Student: The starting design is a 67-residue minibinder against ribonuclease HII from Dichelobacter nodosus.

Target: MIAGVDEAGRGAWIGNVVAAAVILPNDYDLPDLTDSKKLSAAKRERLCAAIYEQAIAVACAWCSPEEIDQLNIHYATLCAMKKAVITLKVAPTEVLIDGKFAPELPFPTRTIIGGDALEPAISAASIVAKVTRDKQMIALDALYPDYGFAAHKGYGTQKHQQALRQFGVLPLHRRSYAPIAALLKNNKK

Starting binder: MSESEEESQLYRMKLQDEIYSLALKAKKSKSPKVKKNSKKLREIHEKFMFNEMSAEETVKELKEIVL

Here is the predicted structure of the unmutated complex.
Amino acid sequence: MIAGVDEAGRGAWIGNVVAAAVILPNDYDLPDLTDSKKLSAAKRERLCAAIYEQAIAVACAWCSPEEIDQLNIHYATLCAMKKAVITLKVAPTEVLIDGKFAPELPFPTRTIIGGDALEPAISAASIVAKVTRDKQMIALDALYPDYGFAAHKGYGTQKHQQALRQFGVLPLHRRSYAPIAALLKNNKK
Amino acid sequence: MSESEEESQLYRMKLQDEIYSLALKAKKSKSPKVKKNSKKLREIHEKFMFNEMSAEETVKELKEIVL
């Protein structure tokens, strides 16, 4: 039982950093898995649904902007990954983490640089994390429609910067991120 | 993480998803009543995310949302 783990949203200026853990069966049928970054949003959502249908287990977890500000993004990402693995309804026999660093886990664990391209379980986790976080950002766009979150997903685009200057820093902005901290020094908040 | 903490996190994630679902429904609506819910949902979301409202209080507040 191998669990793959990946995250989404480390570079965004607002919202959660999201991690997913996925255990795939030996006989899954997920043909788009290796080209997931090239998929349209609609195809990625269908792939995510197929992962939920075929996986032995899927778990998602995240760390909030407040947790990111308290821990920093590196440790908040590891925390989200740990939460996702611990939440799995099926205990893995090994955990494969995308990247260079792994959280402390009660299971045998390996890190795999570029693992989302190399390991099917990590690739599935990358899809689940991305789709989950994108959905959160689309919902946040509904709550705060003037910032462009549905398009830029909270990343520091020109549109996001313009909205910050015009409408200000929101409660869910990551206050420890340099562009946000700079705005807070110039404005009361 | 203990089993109680895992269940609490799962419940909080489910409730956050419910707030998001209601926000999307409110945005698509043409009703002035439902548009007023967007501000209330924003307030509920902020208080919940910053632990200013419990999950139980949040459920009660969400039940008052008209769609």

How does it sit?

Tutor: Every structure and binding outcome here is a computed prediction, with nothing measured experimentally. The binder's first helix runs from the target's K83 and I86, past W62, to A139 and L143. Its second helix covers the target's L143, Y144, P171 and L172. Each mutant is built from and compared with the reference, the best design so far.

Student: Would L24I, K27I and E46L hurt the binder's grip?

Tutor: Yes, predicted binding weakens greatly, with no reliable pose. In the reference, L24 rests on target I138 and A139, K27 forms a salt bridge with target D141, and E46 hydrogen-bonds to target Y144. Hydrocarbon side chains cannot make those polar links, which may explain the loss.

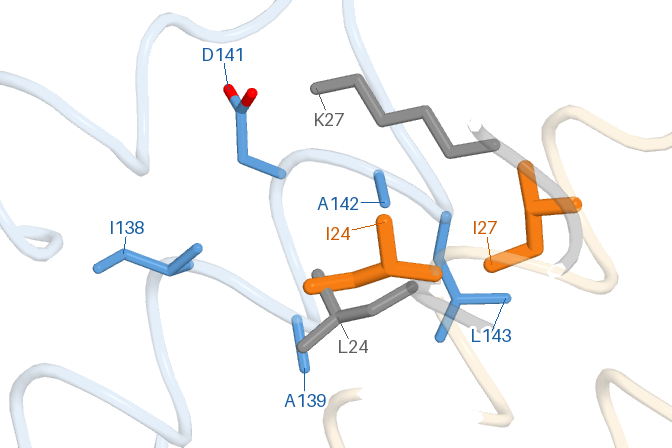
L24I and K27I near target I138, A139 and D141, with old side chains gray, new ones orange and target residues blue. Throughout, dashed lines are the polar contacts of just the one model drawn; the text counts only contacts that most of the models share.

Student: Is the L41V, H45K, F50I mutant worse than the reference?

Tutor: Yes, it is predicted to be far worse, and its placement is uncertain. In helix 2, L41 only grazes target L143, but H45 lies against target L143 and L172, and F50 against target P171 and L172. Replacing both rings may spoil the fit on this hydrophobic patch.

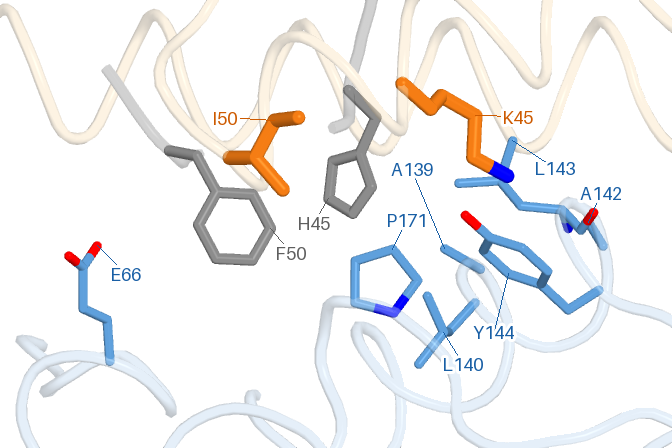
H45K and F50I overlaid on the reference pose, near target L143, Y144 and P171.

Student: Do L10K, Q16L and L24M make the binder less effective?

Tutor: Yes, much less effective in the prediction, which settles on no clear pose. L10K puts a charge where leucine meets target T87, Q16L removes the amide that hydrogen-bonds to target W62, and L24M alters the contact with target I138 and A139. Any of them could be responsible.

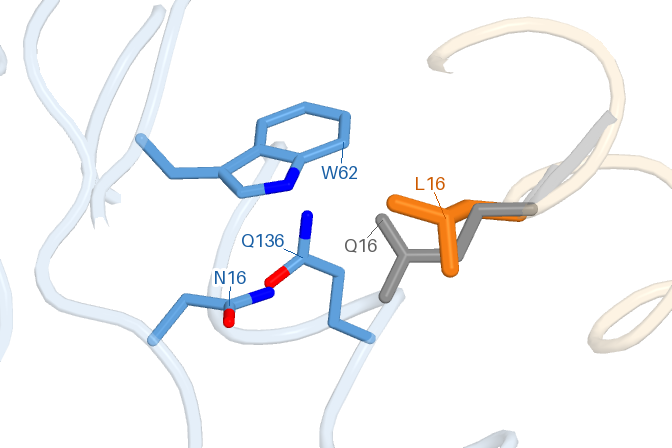
Q16L overlaid on the reference pose, near target N16, W62 and Q136.

Student: Is binding lower or higher after E6D and R42M?

Tutor: Far lower, as modelled, without a dependable pose. E6 lies against target I86, and aspartate has less reach. R42 rests on target L143 and Y144 and hydrogen-bonds to that leucine's backbone, a bond methionine's side chain cannot supply.

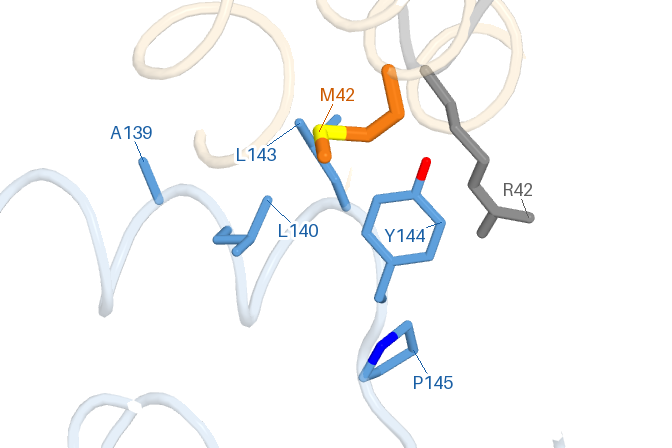
R42M overlaid on the reference pose, near target L143 and Y144.

Student: Briefly, what is the expected effect of E6D, L10F and R42W?

Tutor: They are expected to diminish binding sharply, leaving the pose unresolved. Position 6 is again shortened and arginine again removed, while bulky rings replace the side chains facing target T87 and L143. Crowding may add to the loss of the backbone bond.

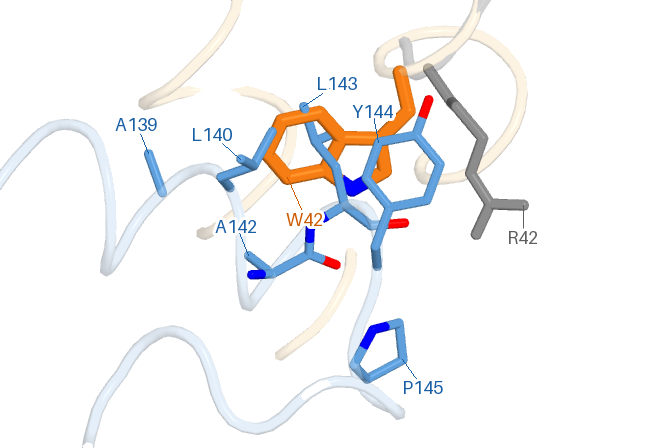
R42W overlaid on the reference pose, near target L143, Y144 and P145.

Student: Is F50M bad news for binding?

Tutor: No, good news: predicted binding rises. Phenylalanine touches target P171 and L172, whereas methionine keeps only the proline. However, the binder's E46 now packs against target Y144, and its loop residue N51 hydrogen-bonds to target E66. A flexible side chain may let the end of helix 2 settle more snugly. This becomes the reference.

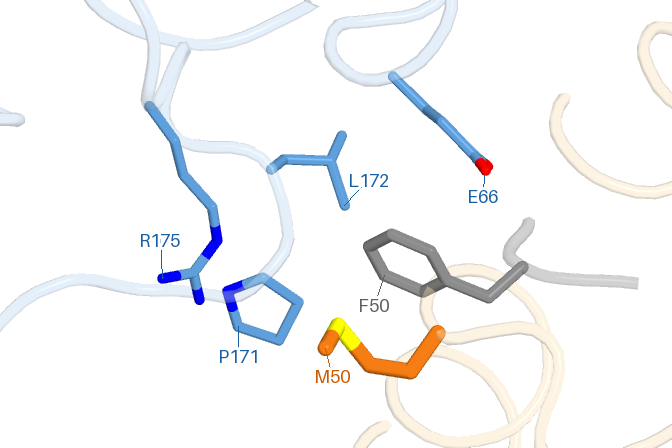
F50M near target E66, P171 and L172.

Student: Would Q9N, L24F and L41V loosen the grip?

Tutor: No, predicted binding holds about steady, although the pose shifts. Position 9 moves from target K83 to A57, and position 24 from target I138 and A139 to A142, while V41 still grazes target L143. The binder's M13 trades target A61 and W62 for Y52, and its D17 gains a salt bridge with target K135. Gains seem to offset losses, and the reference stays.

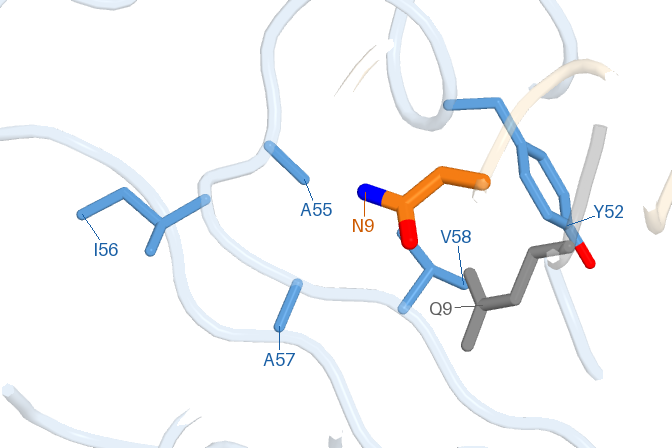
Q9N near target Y52 and A57, with the reference overlaid on the mutant's pose.

Student: Is Q9E worse at binding than the reference?

Tutor: No, they are predicted to be comparable. Glutamine leans on target K83, and glutamate turns that contact into a salt bridge, but it also sits near the target's negative E67. Attraction and repulsion plausibly cancel, and the change is not kept.

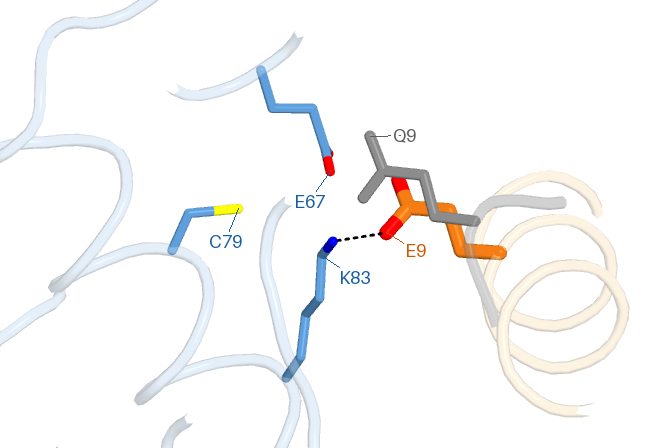
Q9E near target E67, C79 and K83.

Student: Do M13W and Y20D make the binder less effective?

Tutor: Yes, computed binding falls steeply, and no trustworthy pose emerges. M13 fits against target A61 and W62, where tryptophan may be too large. Y20 covers target Q136, A139 and L143, a largely nonpolar surface that probably suits a short, charged aspartate poorly.

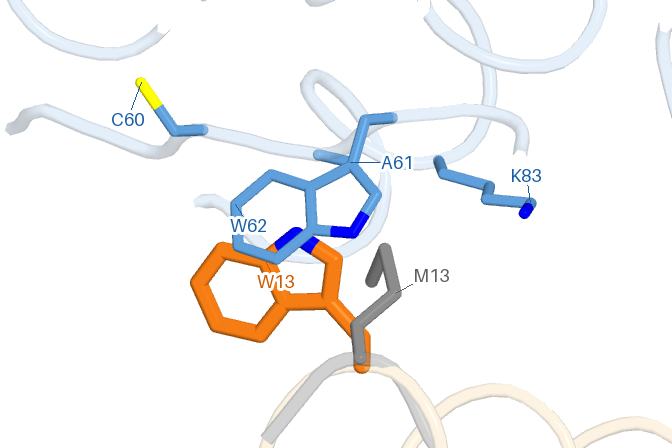
M13W overlaid on the reference pose, near target A61 and W62.

Student: Is binding lower or higher after M13N and D17Q?

Tutor: Much higher, by prediction. N13 gives up methionine's contact with target A61 but stays against target W62 and hydrogen-bonds to its backbone. Q17 touches the same tryptophan, as aspartate does, but without the charge. Nearby, the binder's E6 gains a salt bridge with target K82, and its L10 settles onto target K83 and I86. The backbone bond may seat helix 1 better, though neither change is tested alone. Both enter the reference.

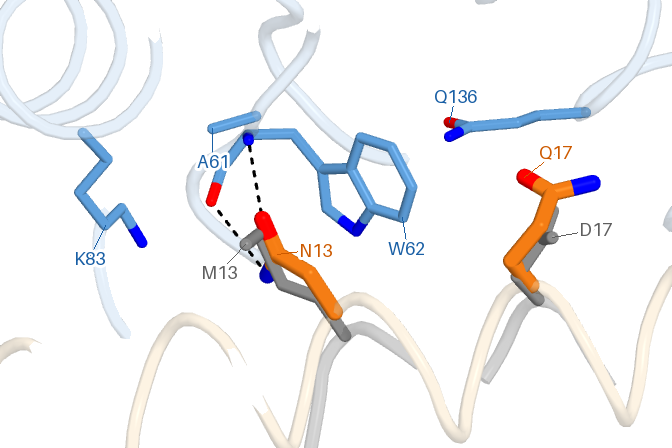
M13N and D17Q near target A61, W62 and Q136.

Student: What effect is expected from Y20F, L24V and E64K?

Tutor: They are expected to enhance binding. F20 keeps target Q136 and A139 but leaves L143, and V24 keeps target A139 but leaves I138. Position 64, in helix 3, has no lasting target contact either way, and the binder's K27 loses its salt bridge with target D141. These contacts do not explain the gain. All three changes carry forward.

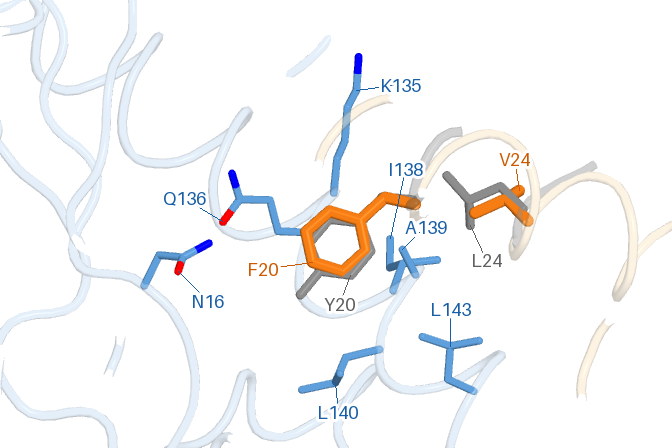
Y20F and L24V near target Q136, I138, A139 and L143.

Student: Are N13M and V24F bad news?

Tutor: Yes, predicted binding suffers badly, with no convincing pose. Methionine forfeits asparagine's bond to the backbone of target W62, and phenylalanine may crowd target A139, where valine fits. Both residues are tolerated in earlier designs, so their cost probably depends on the surrounding sequence.

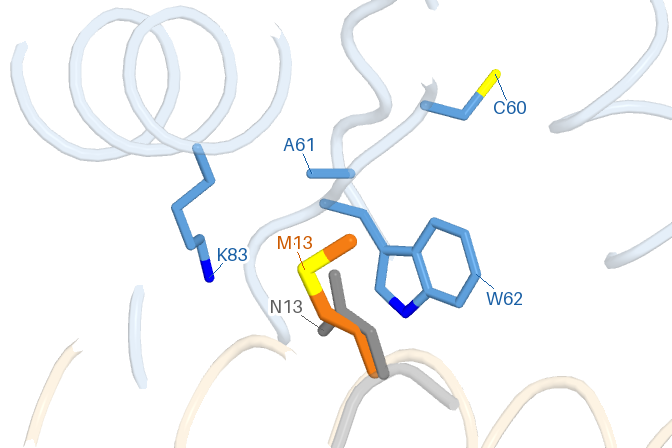
N13M overlaid on the reference pose, near target A61 and W62.

Student: Would Q17E, A23V and M50D hurt the grip?

Tutor: Yes, modelled binding is far weaker, and the binder cannot be placed reliably. Negative charges arrive where Q17 meets target W62 and M50 meets target P171, and burying charge against such rings is usually costly. Valine also adds bulk where A23 sits against target L143.

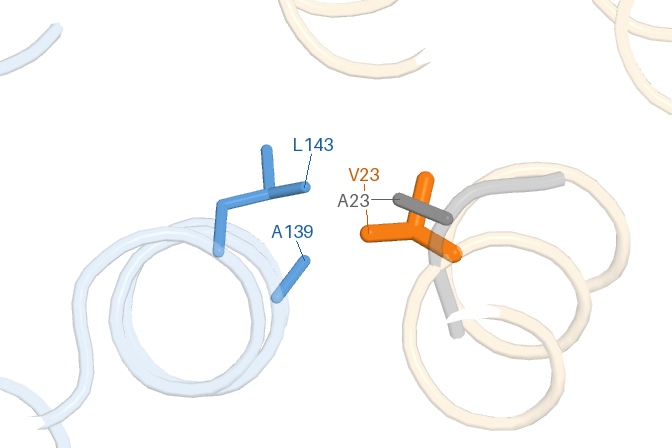
A23V near target A139 and L143.

Student: Is the E6A, Q9R mutant worse than the reference?

Tutor: No, their predicted binding is similar. Alanine loses the salt bridge with target K82 and only brushes target K83 and I86. R9 exchanges glutamine's hydrogen bonds to target E67 and K83 for a salt bridge with that glutamate, and the binder's M1 gains contact with target K83. One charge pair may substitute for the other. The reference is unchanged.

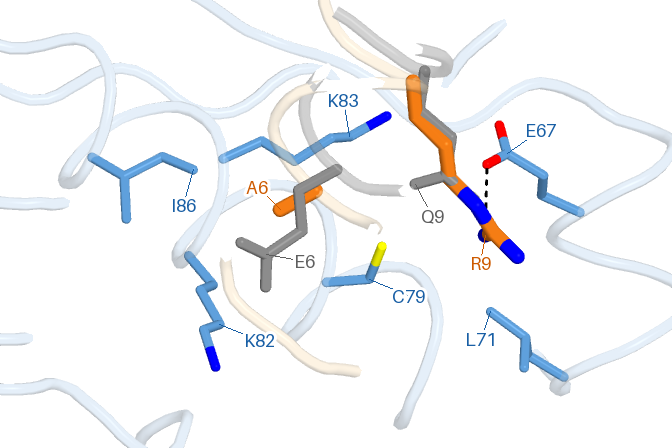
Q9R and E6A near target E67, K82, K83 and I86.

Student: Do F20L, A23H and N51H make the binder less effective?

Tutor: Yes, far less, according to the prediction, and the pose is uncertain. Leucine removes the ring lying on target Q136 and A139, histidine may be too large for alanine's place against target L143, and N51H may disturb the hydrogen bond to target E66. Their effects cannot be separated.

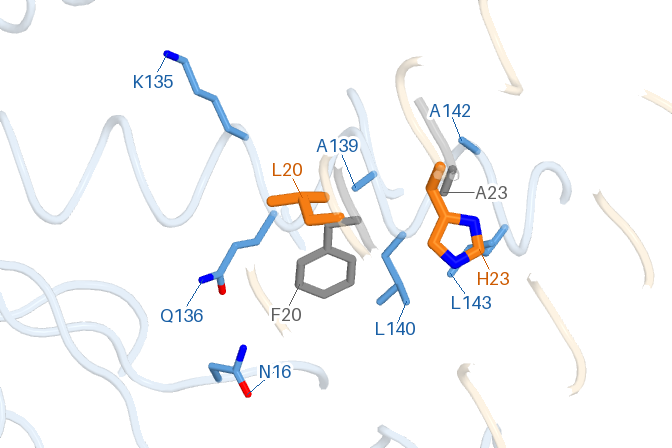
F20L and A23H overlaid on the reference pose, near target Q136, A139 and L143.

Student: Is binding lower or higher after L10A and M49L?

Tutor: Predicted binding is much lower. L49 touches target L172 just as methionine does, but A10 loses leucine's hold on target K83 and I86. The binder's E6 also loses its salt bridge with target K82, its N13 the bond to target W62, and its Q16 a hydrogen bond to target N16. Although K27 regains its pairing with target D141, the pattern suggests that L10 helps seat helix 1.

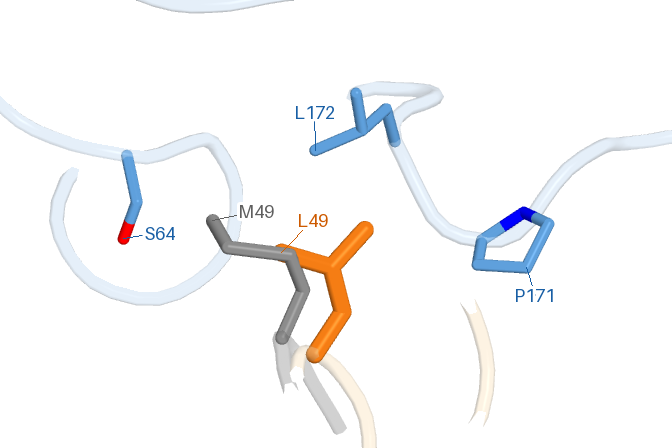
M49L near target S64, P171 and L172.

Student: What is the expected effect of L10Y and R42M?

Tutor: They are expected to diminish binding greatly, and the binder adopts a different pose. Y10 lies on target W62 instead of K83 and I86. M42 has no stable contact, whereas arginine bonds to the backbone of target L143 and rests on target Y144. Both helices appear to lose an anchor.

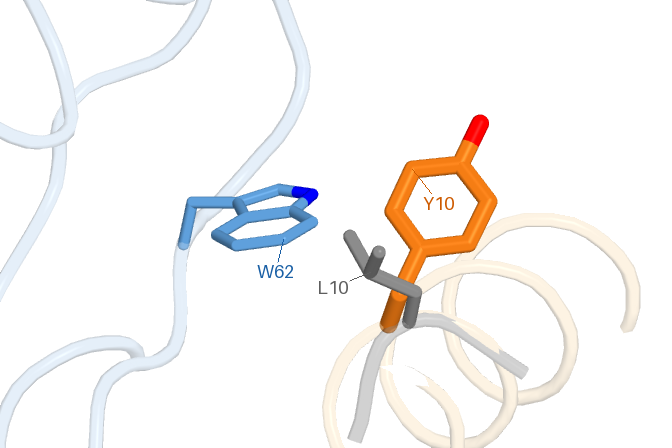
L10Y near target W62, with the reference overlaid on the mutant's pose.

Student: Which design comes out best overall?

Tutor: The one carrying M13N, D17Q, Y20F, L24V, F50M and E64K. It is predicted to bind far better than the start, with a confidently modelled interface.

Final binder: MSESEEESQLYRNKLQQEIFSLAVKAKKSKSPKVKKNSKKLREIHEKFMMNEMSAEETVKELKKIVL

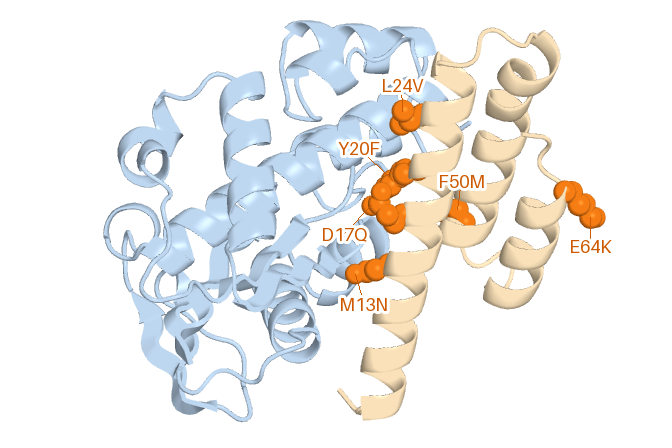
The final complex, with the target pale blue, the binder pale orange and side chains that differ from the start as orange spheres.

Student: So what does this target want from a binder?

Tutor: Along helix 1, the predictions favor neutral amides at 13, 16 and 17 around target W62, with N13 reaching its backbone. Nonpolar side chains flank them: L10 against target K83 and I86, F20 and V24 over target A139, and a small A23 against target L143. Binder positions 6 and 9 are more forgiving and can trade polar partners.

Along helix 2, they favor R42 for the backbone of target L143, H45 and E46 over target L143 and Y144, and methionines at 49 and 50 against target L172 and P171. Of the gains, only F50M is isolated, so the other preferences are inferred from grouped changes.

The predictions disfavor mutants that replace R42 or L10, enlarge A23, or put aspartate on the nonpolar patches facing positions 20 and 50. An added salt bridge may also bring nothing when a like charge sits beside it.